Side-chain substitutions in a nanobody designed against CsgE

The target is CsgE, a curli production assembly and transport component from Gammaproteobacteria. All structures and outcomes described here are predictions, and none rests on a binding measurement.

Target sequence: MKQQGVVLLPDDKASQFLGSHTGKAWSFTSPNGQFALTYLNSGLCTVFVRRVNTQKYAEEVTNSFSRISKKTGWSFTPSIVPNFAGKTELETFRLEAKTTTGQTVEVIISATENNTGSYQVALSSQVI

Starting nanobody sequence: EVQLVESGGGLVQAGGSLRLSCVASGITLSRAFSAWYRQPPGNERDWVATILFSLPFYADSVKGRFTVSRDNAKNTLYLQMNSLEPEDTATYYCWDQRSNIWGQGTLVTVSS

Backbone model:
Amino acid sequence: MKQQGVVLLPDDKASQFLGSHTGKAWSFTSPNGQFALTYLNSGLCTVFVRRVNTQKYAEEVTNSFSRISKKTGWSFTPSIVPNFAGKTELETFRLEAKTTTGQTVEVIISATENNTGSYQVALSSQVI
Amino acid sequence: EVQLVESGGGLVQAGGSLRLSCVASGITLSRAFSAWYRQPPGNERDWVATILFSLPFYADSVKGRFTVSRDNAKNTLYLQMNSLEPEDTATYYCWDQRSNIWGQGTLVTVSS
């Protein structure tokens, strides 16, 4: 498979996405946005996205859960995740995916219209 | 001030329909994660429906009977409730993620 622009980040650049956690990070640029993927040793997987229209991209991500549900038989249930103290522009919402084998996958989506930061949309998942 | 006000509750016979409204002031709902919850008498608050951008999600107990929607021009969240059952009797609350506040609630009573 040919992948354009997917780059495993060296440790010093990866640490900007990983913080104090251990894992790996990749970056990818396309006409439709800039992406970074992290995979922590804990099993947490996150895609960071910028240079997109936040609302359109977040809607497309959430619409994909319907397609995933149809393809896999998984179910998705949203739950409340309170925003951080009222000064943040970052909106966060949580979905639980129940797999057909009974596993629960936590999906966290964070989105902001502020396009001056390091990301506009982040999508995280982890088996819990 | 940020305020959410539910309305549209009342007494309805089983099989009937009601449309609830939640009007927001002091905050814009247009892109917010918005949800309906309900608290049956003597019970804890249960999730009913969420609209996430334009994608609706429903509790299993209400799928096919309830429809959540949002009118951005009116800054209002709606819950259309059809085929109501006595088990739907509850105080219904809307919740807004941006402010993390609840409305005061509107009572729905479904009689047999």
């Amino acid at each position: 498979m040919k992948q354009q622009g997917v780059v495993l980040l060296p440790d010093d650049k990866a640490s900007q996405f990983l913080g104090s956690h251990t894992g790996k990070a990749w970056s990818f640029t396309s006409p439709n946005g800039q992406f970074a993927l992290t995979y922590l040793n804990s099993g947490l997987c996150t895609v960071f996205v910028r240079r997109v229209n936040t609302q359109k991209y977040a809607e497309e991500v959430t619409n994909s859960f319907s397609r995933i549900s149809k393809k896999t038989g998984w179910s998705f249930t949203p739950s409340i995740v309170p925003n951080f103290a009222g000064k943040t522009e970052l909106e966060t919402f949580r979905l639980e995916a129940k797999t057909t084998t009974g596993q629960t996958v936590e999906v966290i989506i964070s989105a902001t219209e502020n396009n001056t930061g390091s990301y506009q949309v982040a999508l995280s998942s982890q088996v819990i | 001030e940020v305020q959410l006000v539910e309305s549209g509750g009342g007494l309805v016979q089983a099989g009937g329909s009601l449309r609830l409204s939640c009007v927001a002031s002091g905050i814009t709902l247009s892109r917010a994660f918005s949800a309906w919850y309900r608290q049956p008498p003597g019970n804890e608050r249960d999730w009913v429906a969420t609209i996430l951008f334009s994608l609706p999600f429903y509790a299993d107990s209400v799928k096919g009977r309830f429809t959540v929607s949002r009118d951005n021009a009116k800054n209002t969240l709606y819950l259309q409730m059809n085929s109501l059952e006595p088990e739907d009797t509850a105080t219904y609350y809307c919740w807004d993620q941006r402010s993390n506040i609840w409305g005061q609630g509107t009572l729905v009573t479904v009689s047999s």

Residues are numbered sequentially along each chain, not by an antibody scheme. In the starting model, the nanobody's CDR2 lays F53, L52 and L55 against a target helix that runs through Q55 and T62. Nanobody F33, L52 and F57 meet a largely nonpolar strand surface formed by target F76, P78, F93 and L95. Nanobody Y37, W95 and W102 gather around I80 in a target loop, while R31 and R98 form salt bridges with target E113 and E91, respectively. Each mutant is compared with the parent sequence, meaning the best design so far.

1. F57Y adds a hydroxyl to a CDR2 ring that packs against target F76, P78 and L95. By the score, the mutant is level with the parent sequence, which is retained. Tyrosine keeps all three contacts, probably because the ring is preserved. Nanobody F33 also reaches target S79, and nanobody L55 reaches target N63, without evident benefit.

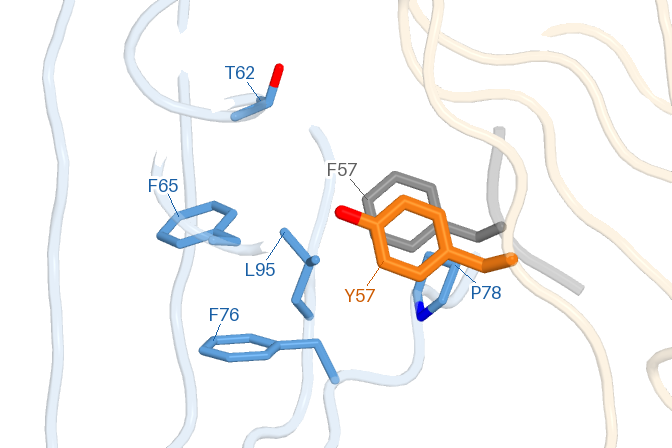
F57Y beside target F76, P78 and L95, with the old side chain gray, the new one orange and target residues blue. Dashes in these pictures mark polar contacts in a single prediction; the description keeps to bonds found in a majority of the models.

2. F53H and R98I alter two separate sites. Nanobody F53 lies on target Q55, A58, E59 and T62, and R98 in CDR3 pairs with target E91. This mutant is far inferior by the score, and the model cannot place it reliably. A more polar ring on the helix and the loss of a charge pair are both plausible causes.

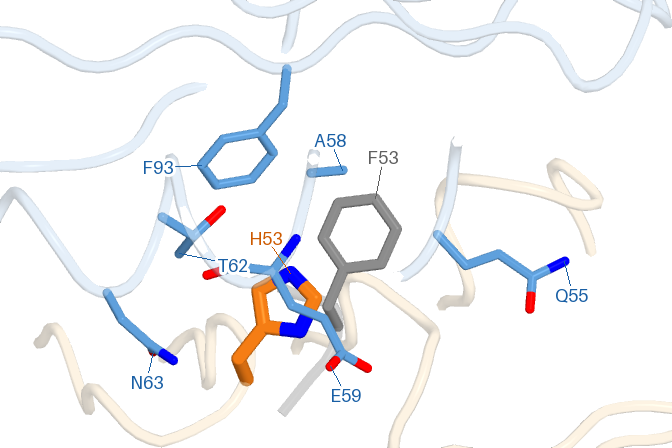
F53H near target Q55, A58, E59 and T62.

3. L52D puts a carboxylate where a CDR2 leucine touches target T62 and F93, and N100A shortens a CDR3 residue resting on target P82. The score judges the pair far inferior, and no dependable binding geometry emerges. Burying a charge against a phenyl ring is generally costly, although the alanine may also contribute.

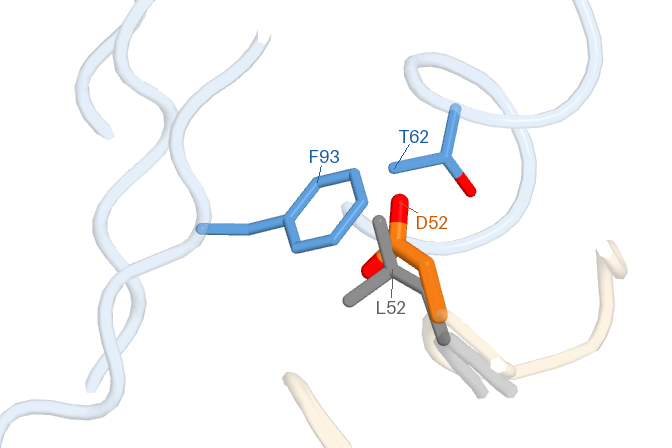
L52D near target T62 and F93.

4. F53Q and L55Q replace two nonpolar CDR2 residues with amides. The phenylalanine covers the target helix from Q55 to T62, and the leucine touches target T62. The result is inferior by the score, with an uncertain pose. Glutamine is flexible and well hydrated, so it may gain less from lying against the helix.

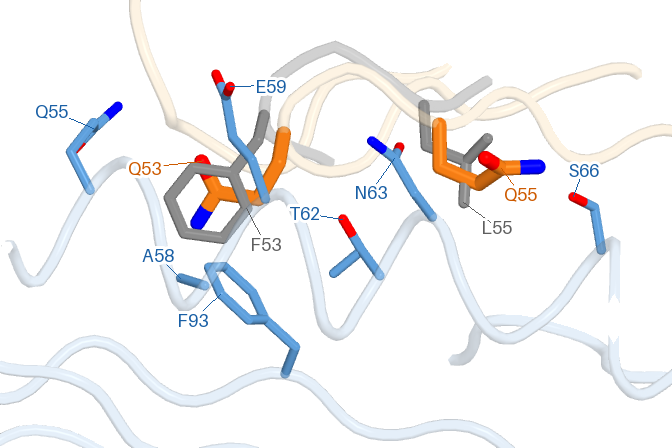
F53Q and L55Q near target Q55, E59, T62 and N63.

5. F53P and L55D exchange the same two helix contacts for a proline and an acid. By the score this mutant is inferior, and its position on the target is unresolved. Proline offers little surface and restricts the loop backbone, while aspartate resists burial. Either could disturb CDR2.

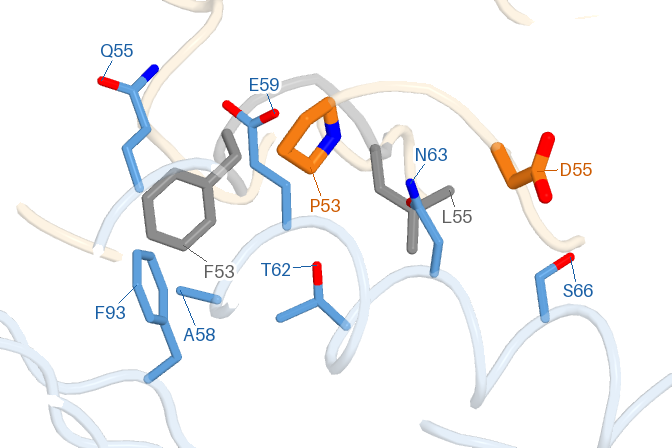
F53P and L55D near target Q55, E59, T62 and N63.

6. F33E introduces an acid in CDR1, where the phenylalanine packs on target P78 and F93. The score is essentially unchanged, and the parent sequence stays. Glutamate gives up the contact with target P78 but still lies against F93, perhaps through its methylene groups. An aromatic ring appears dispensable here.

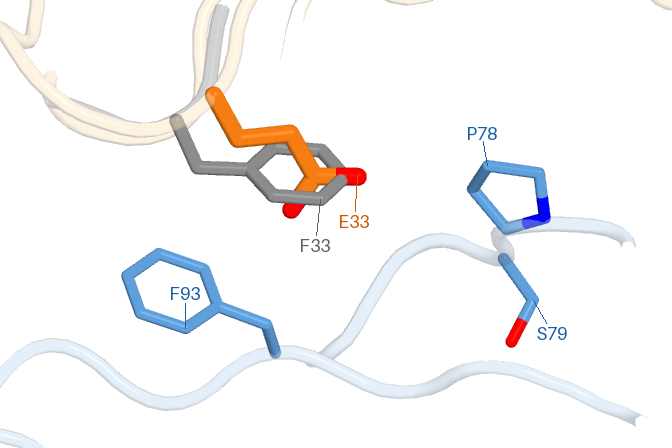
F33E beside target P78, S79 and F93.

7. F53T substitutes a small, branched side chain for the ring that spans target Q55, A58, E59 and T62. It proves far inferior by the score and yields no trustworthy pose. Because the substitution is made alone, it shows that position 53 matters to the prediction. Threonine probably cannot cover the same stretch of helix.

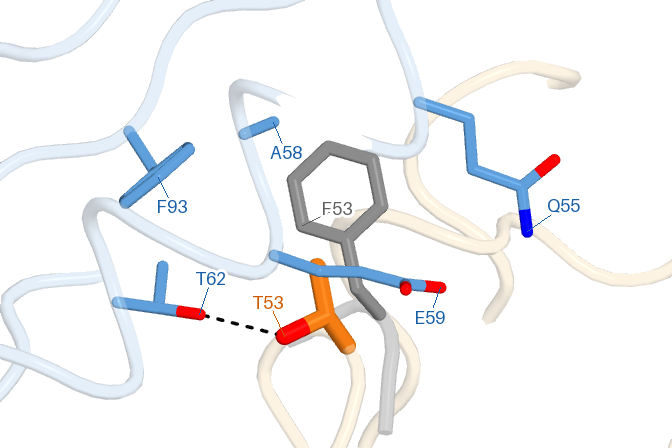
F53T near target Q55, A58, E59 and T62.

8. A32H enlarges a CDR1 residue that only grazes target E91, and F57V shrinks the ring lying on target F76, P78 and L95. The mutant is far inferior by the score, and its docking is indeterminate. Valine may leave the nonpolar patch uncovered, or histidine may crowd CDR1. The two effects cannot be separated.

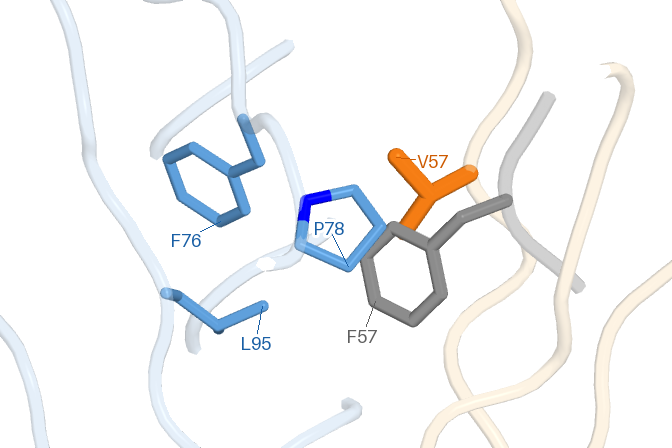
F57V near target F76, P78 and L95.

9. L52W and L55F make two CDR2 leucines aromatic. Both touch target T62, and the first also meets target F93. By the score, the combination is far inferior, and the model settles on no convincing complex. Both positions remain hydrophobic, so excess bulk or an unsuitable shape is the likelier problem.

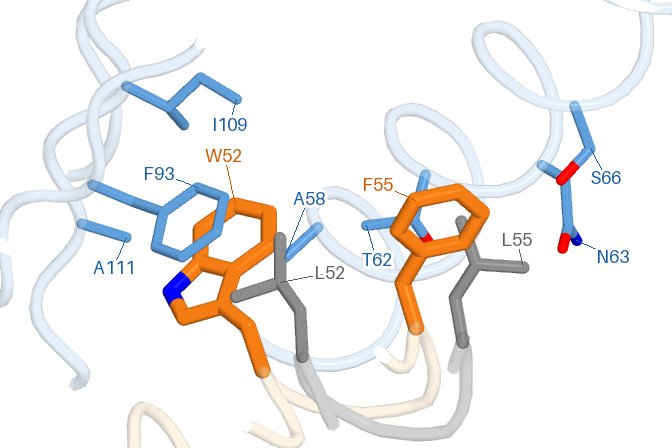
L52W and L55F near target T62, N63, F93 and I109.

10. R98I, this time alone, removes the arginine that pairs with target E91. The mutant is inferior by the score and cannot be positioned with confidence. Isoleucine offers the carboxylate neither a charge nor a hydrogen bond, which suggests that the salt bridge is useful. The decline is smaller than in mutant 2, so F53H probably added to that loss.

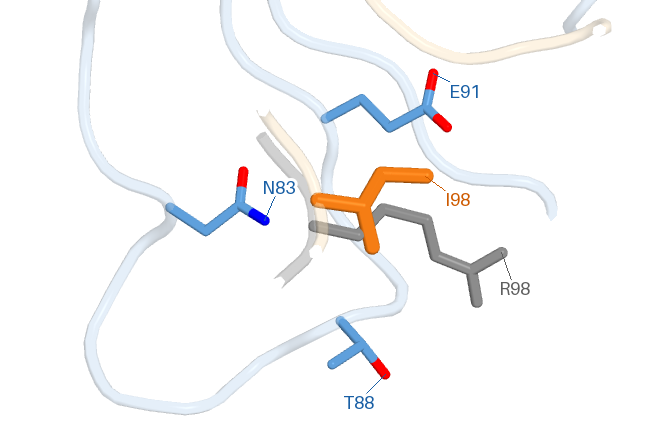
R98I near target N83, T88 and E91.

11. T50L and N100F replace small polar residues with larger nonpolar ones. Nanobody T50 in CDR2 touches target P78, and N100 touches target P82. The score rates the mutant inferior, and its pose is doubtful. Although proline can pack well with nonpolar groups, one or both of these side chains may fit the available space poorly.

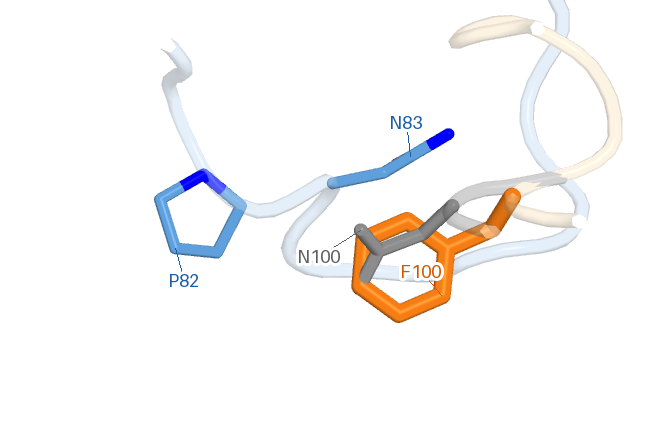
N100F near target P82 and N83.

12. F33L trims the ring on target P78 and F93, while Q97W replaces a CDR3 glutamine that hydrogen bonds to target N83 and the backbone of T92. This pair is inferior by the score, with no reliable placement. Position 33 has already tolerated glutamate, so suspicion falls on the bulky tryptophan, which cannot reproduce the amide's bonds. Neither substitution is tested alone, however.

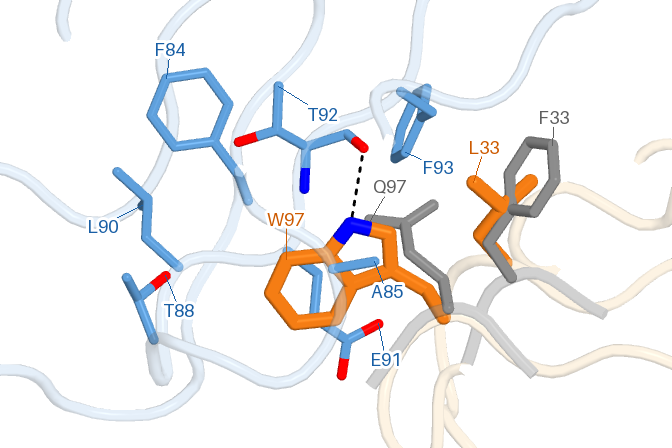
Q97W and F33L near target E91, T92 and F93.

13. F53M offers a flexible, nonpolar chain in place of the ring on target Q55, A58, E59 and T62. By the score it is far inferior, and the binding mode becomes uncertain. Hydrophobicity alone seems insufficient. Taken with the other replacements at this position, the result suggests a need for phenylalanine's broad, rigid, nonpolar face.

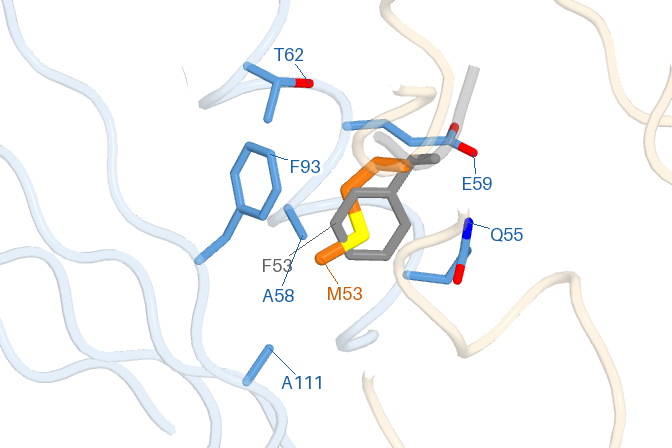
F53M near target Q55, A58, E59 and T62.

14. R31G removes a CDR1 side chain that packs on target Q55 and pairs with target E113, and L55K puts a charge where leucine meets target T62. The mutant comes out inferior by the score, without a well-defined pose. Lost contacts, a looser CDR1 backbone or a poorly accommodated lysine could each be responsible.

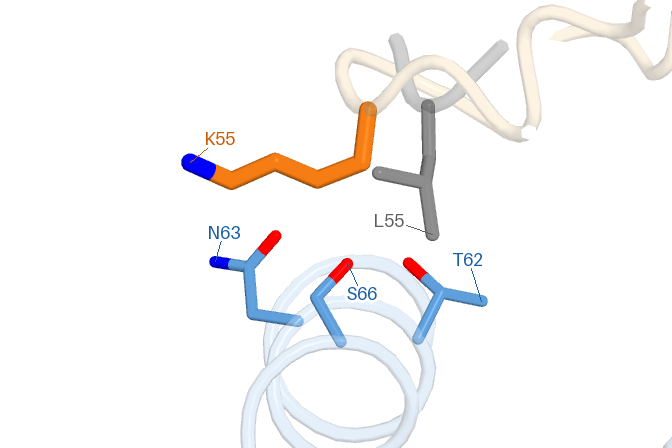
L55K near target T62, N63 and S66.

15. F33E and L55V combine an acid in place of the ring on target P78 and F93 with a shorter replacement for the leucine on target T62. The mutant is far superior by the score and becomes the parent sequence. Nanobody E33 keeps the contact with target F93, and V55 packs on both T62 and N63 of the helix. Nanobody F57 now reaches target T62, and Q97 gains a hydrogen bond to the backbone of target V81. Since F33E alone was neutral, the gain points to the valine, by itself or together with the glutamate. Its compact shape may let CDR2 sit more snugly.

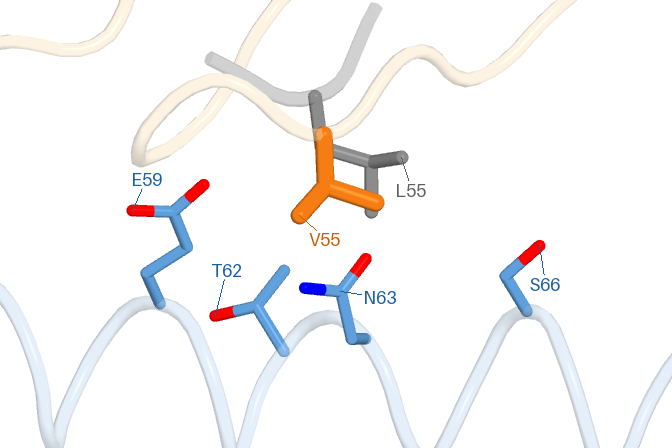
L55V beside target E59, T62, N63 and S66.

16. W95Q and R98K both alter CDR3. The tryptophan packs on target I80, and the arginine pairs with target E91 while its backbone bonds to target N83. The score finds the mutant inferior to the new parent sequence. Lysine preserves the salt bridge but not the backbone bond, and glutamine makes no lasting contact. Nanobody Y37 loses target I80, T50 loses target P78, and Q97 loses its bond to target V81. Nanobody W47 gains target F76, and F53 gains target I109 and A111, evidently without compensating. Disrupting the aromatic cluster around target I80 is a plausible cause, though the lysine may share responsibility.

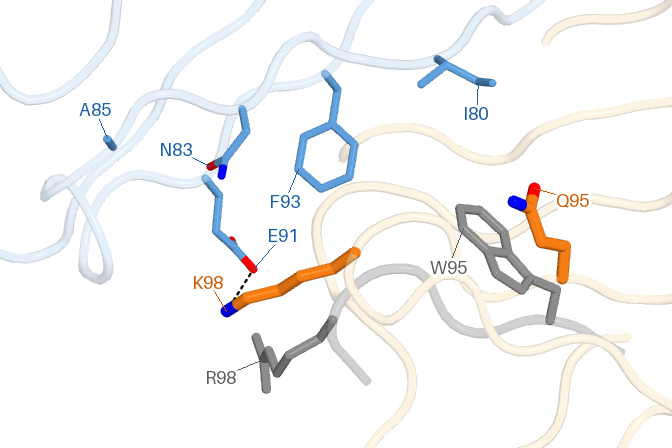
R98K and W95Q near target I80, N83 and E91.

17. N100Q adds one methylene to a CDR3 asparagine that has no persistent target contact in the current parent sequence. It is superior by the score and is carried forward. The glutamine hydrogen bonds to the backbone of target V81 and N83 and packs against N83, while nanobody L52 gains a contact with target L95. The extra length probably brings the amide within reach of the loop's main chain.

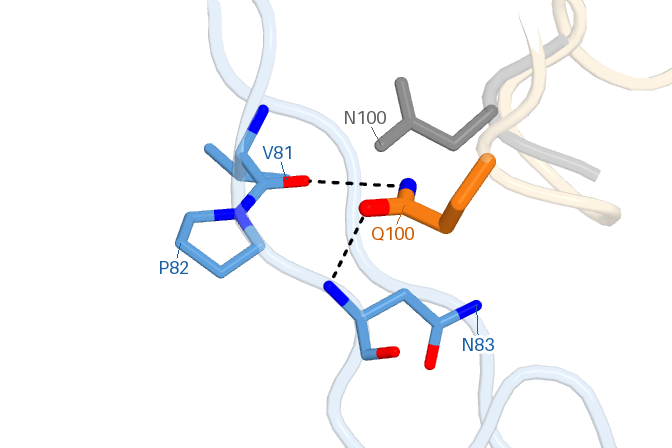
N100Q beside target V81, P82 and N83.

18. R31P replaces an arginine that now packs on target Q55 and bonds to it through the nanobody backbone. The score is about the same, so the parent sequence is kept. Proline, which has no backbone NH, makes only slight contact with target Q55. Either these interactions contribute little or a stiffer loop offsets their loss.

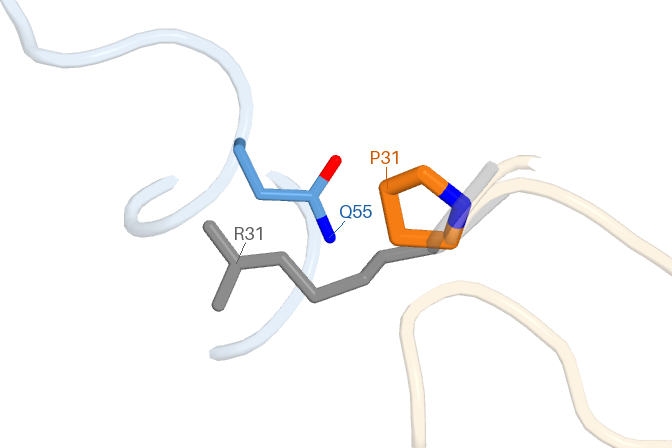
R31P beside target Q55.

19. F57Y is made again, in a background where the ring touches target T62 as well as F76, P78 and L95. Here the mutant is inferior by the score and is set aside. Tyrosine keeps the three strand contacts, but both it and nanobody V55 lose target T62. Nanobody F53 picks up that contact, and nanobody S30 and S54 form hydrogen bonds to target E91 and N63, respectively. The hydroxyl, neutral in mutant 1, may disturb the CDR2 packing that arose in mutant 15. A substitution's effect can depend on its neighbors.

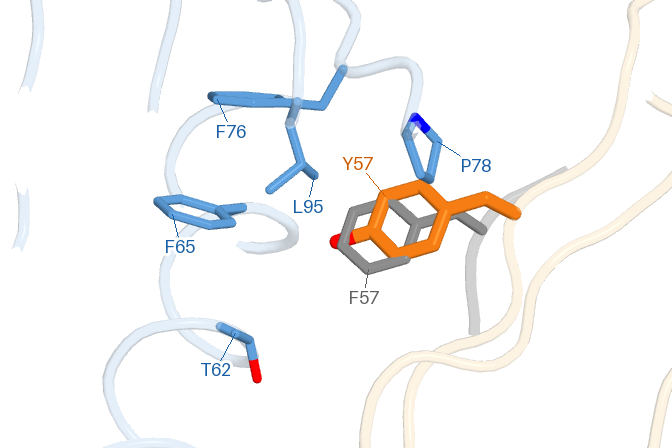
F57Y beside target T62, F76, P78 and L95.

The best design is mutant 17, which carries F33E, L55V and N100Q. It is far superior to the starting design by the score, although its predicted interface is only moderately confident.

Final nanobody sequence: EVQLVESGGGLVQAGGSLRLSCVASGITLSRAESAWYRQPPGNERDWVATILFSVPFYADSVKGRFTVSRDNAKNTLYLQMNSLEPEDTATYYCWDQRSQIWGQGTLVTVSS

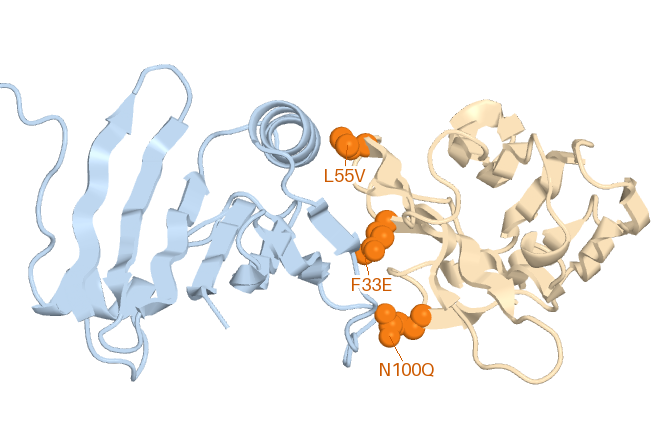
The final complex, with the target pale blue, the nanobody pale orange and the side chains that differ from the start shown as orange spheres.

Against CsgE, the predictions favor closely fitted nonpolar residues in CDR2. Phenylalanine at nanobody position 53 covers the helix around target Q55, A58 and E59, and another at 57 bridges target T62 and the patch of F76, P78 and L95. Leucine at 52 lies against target F93, and a compact valine at 55, tested alongside glutamate at 33, suits target T62 and N63. The favored design also keeps nanobody Y37, W95 and W102 around target I80. Its polar contacts come largely from CDR3, with arginine at 98 opposite target E91 and glutamines at 97 and 100 reaching the target backbone at V81, N83 and T92.

Nanobody positions 31 and 33 tolerate proline and glutamate, respectively. The predictions argue against replacing F53, removing the charge at 98, or adding a hydroxyl at 57 in the improved design. Charged or bulkier residues at 52 and 55, and glutamine at 95, also look unfavorable, although that evidence comes only from double mutants.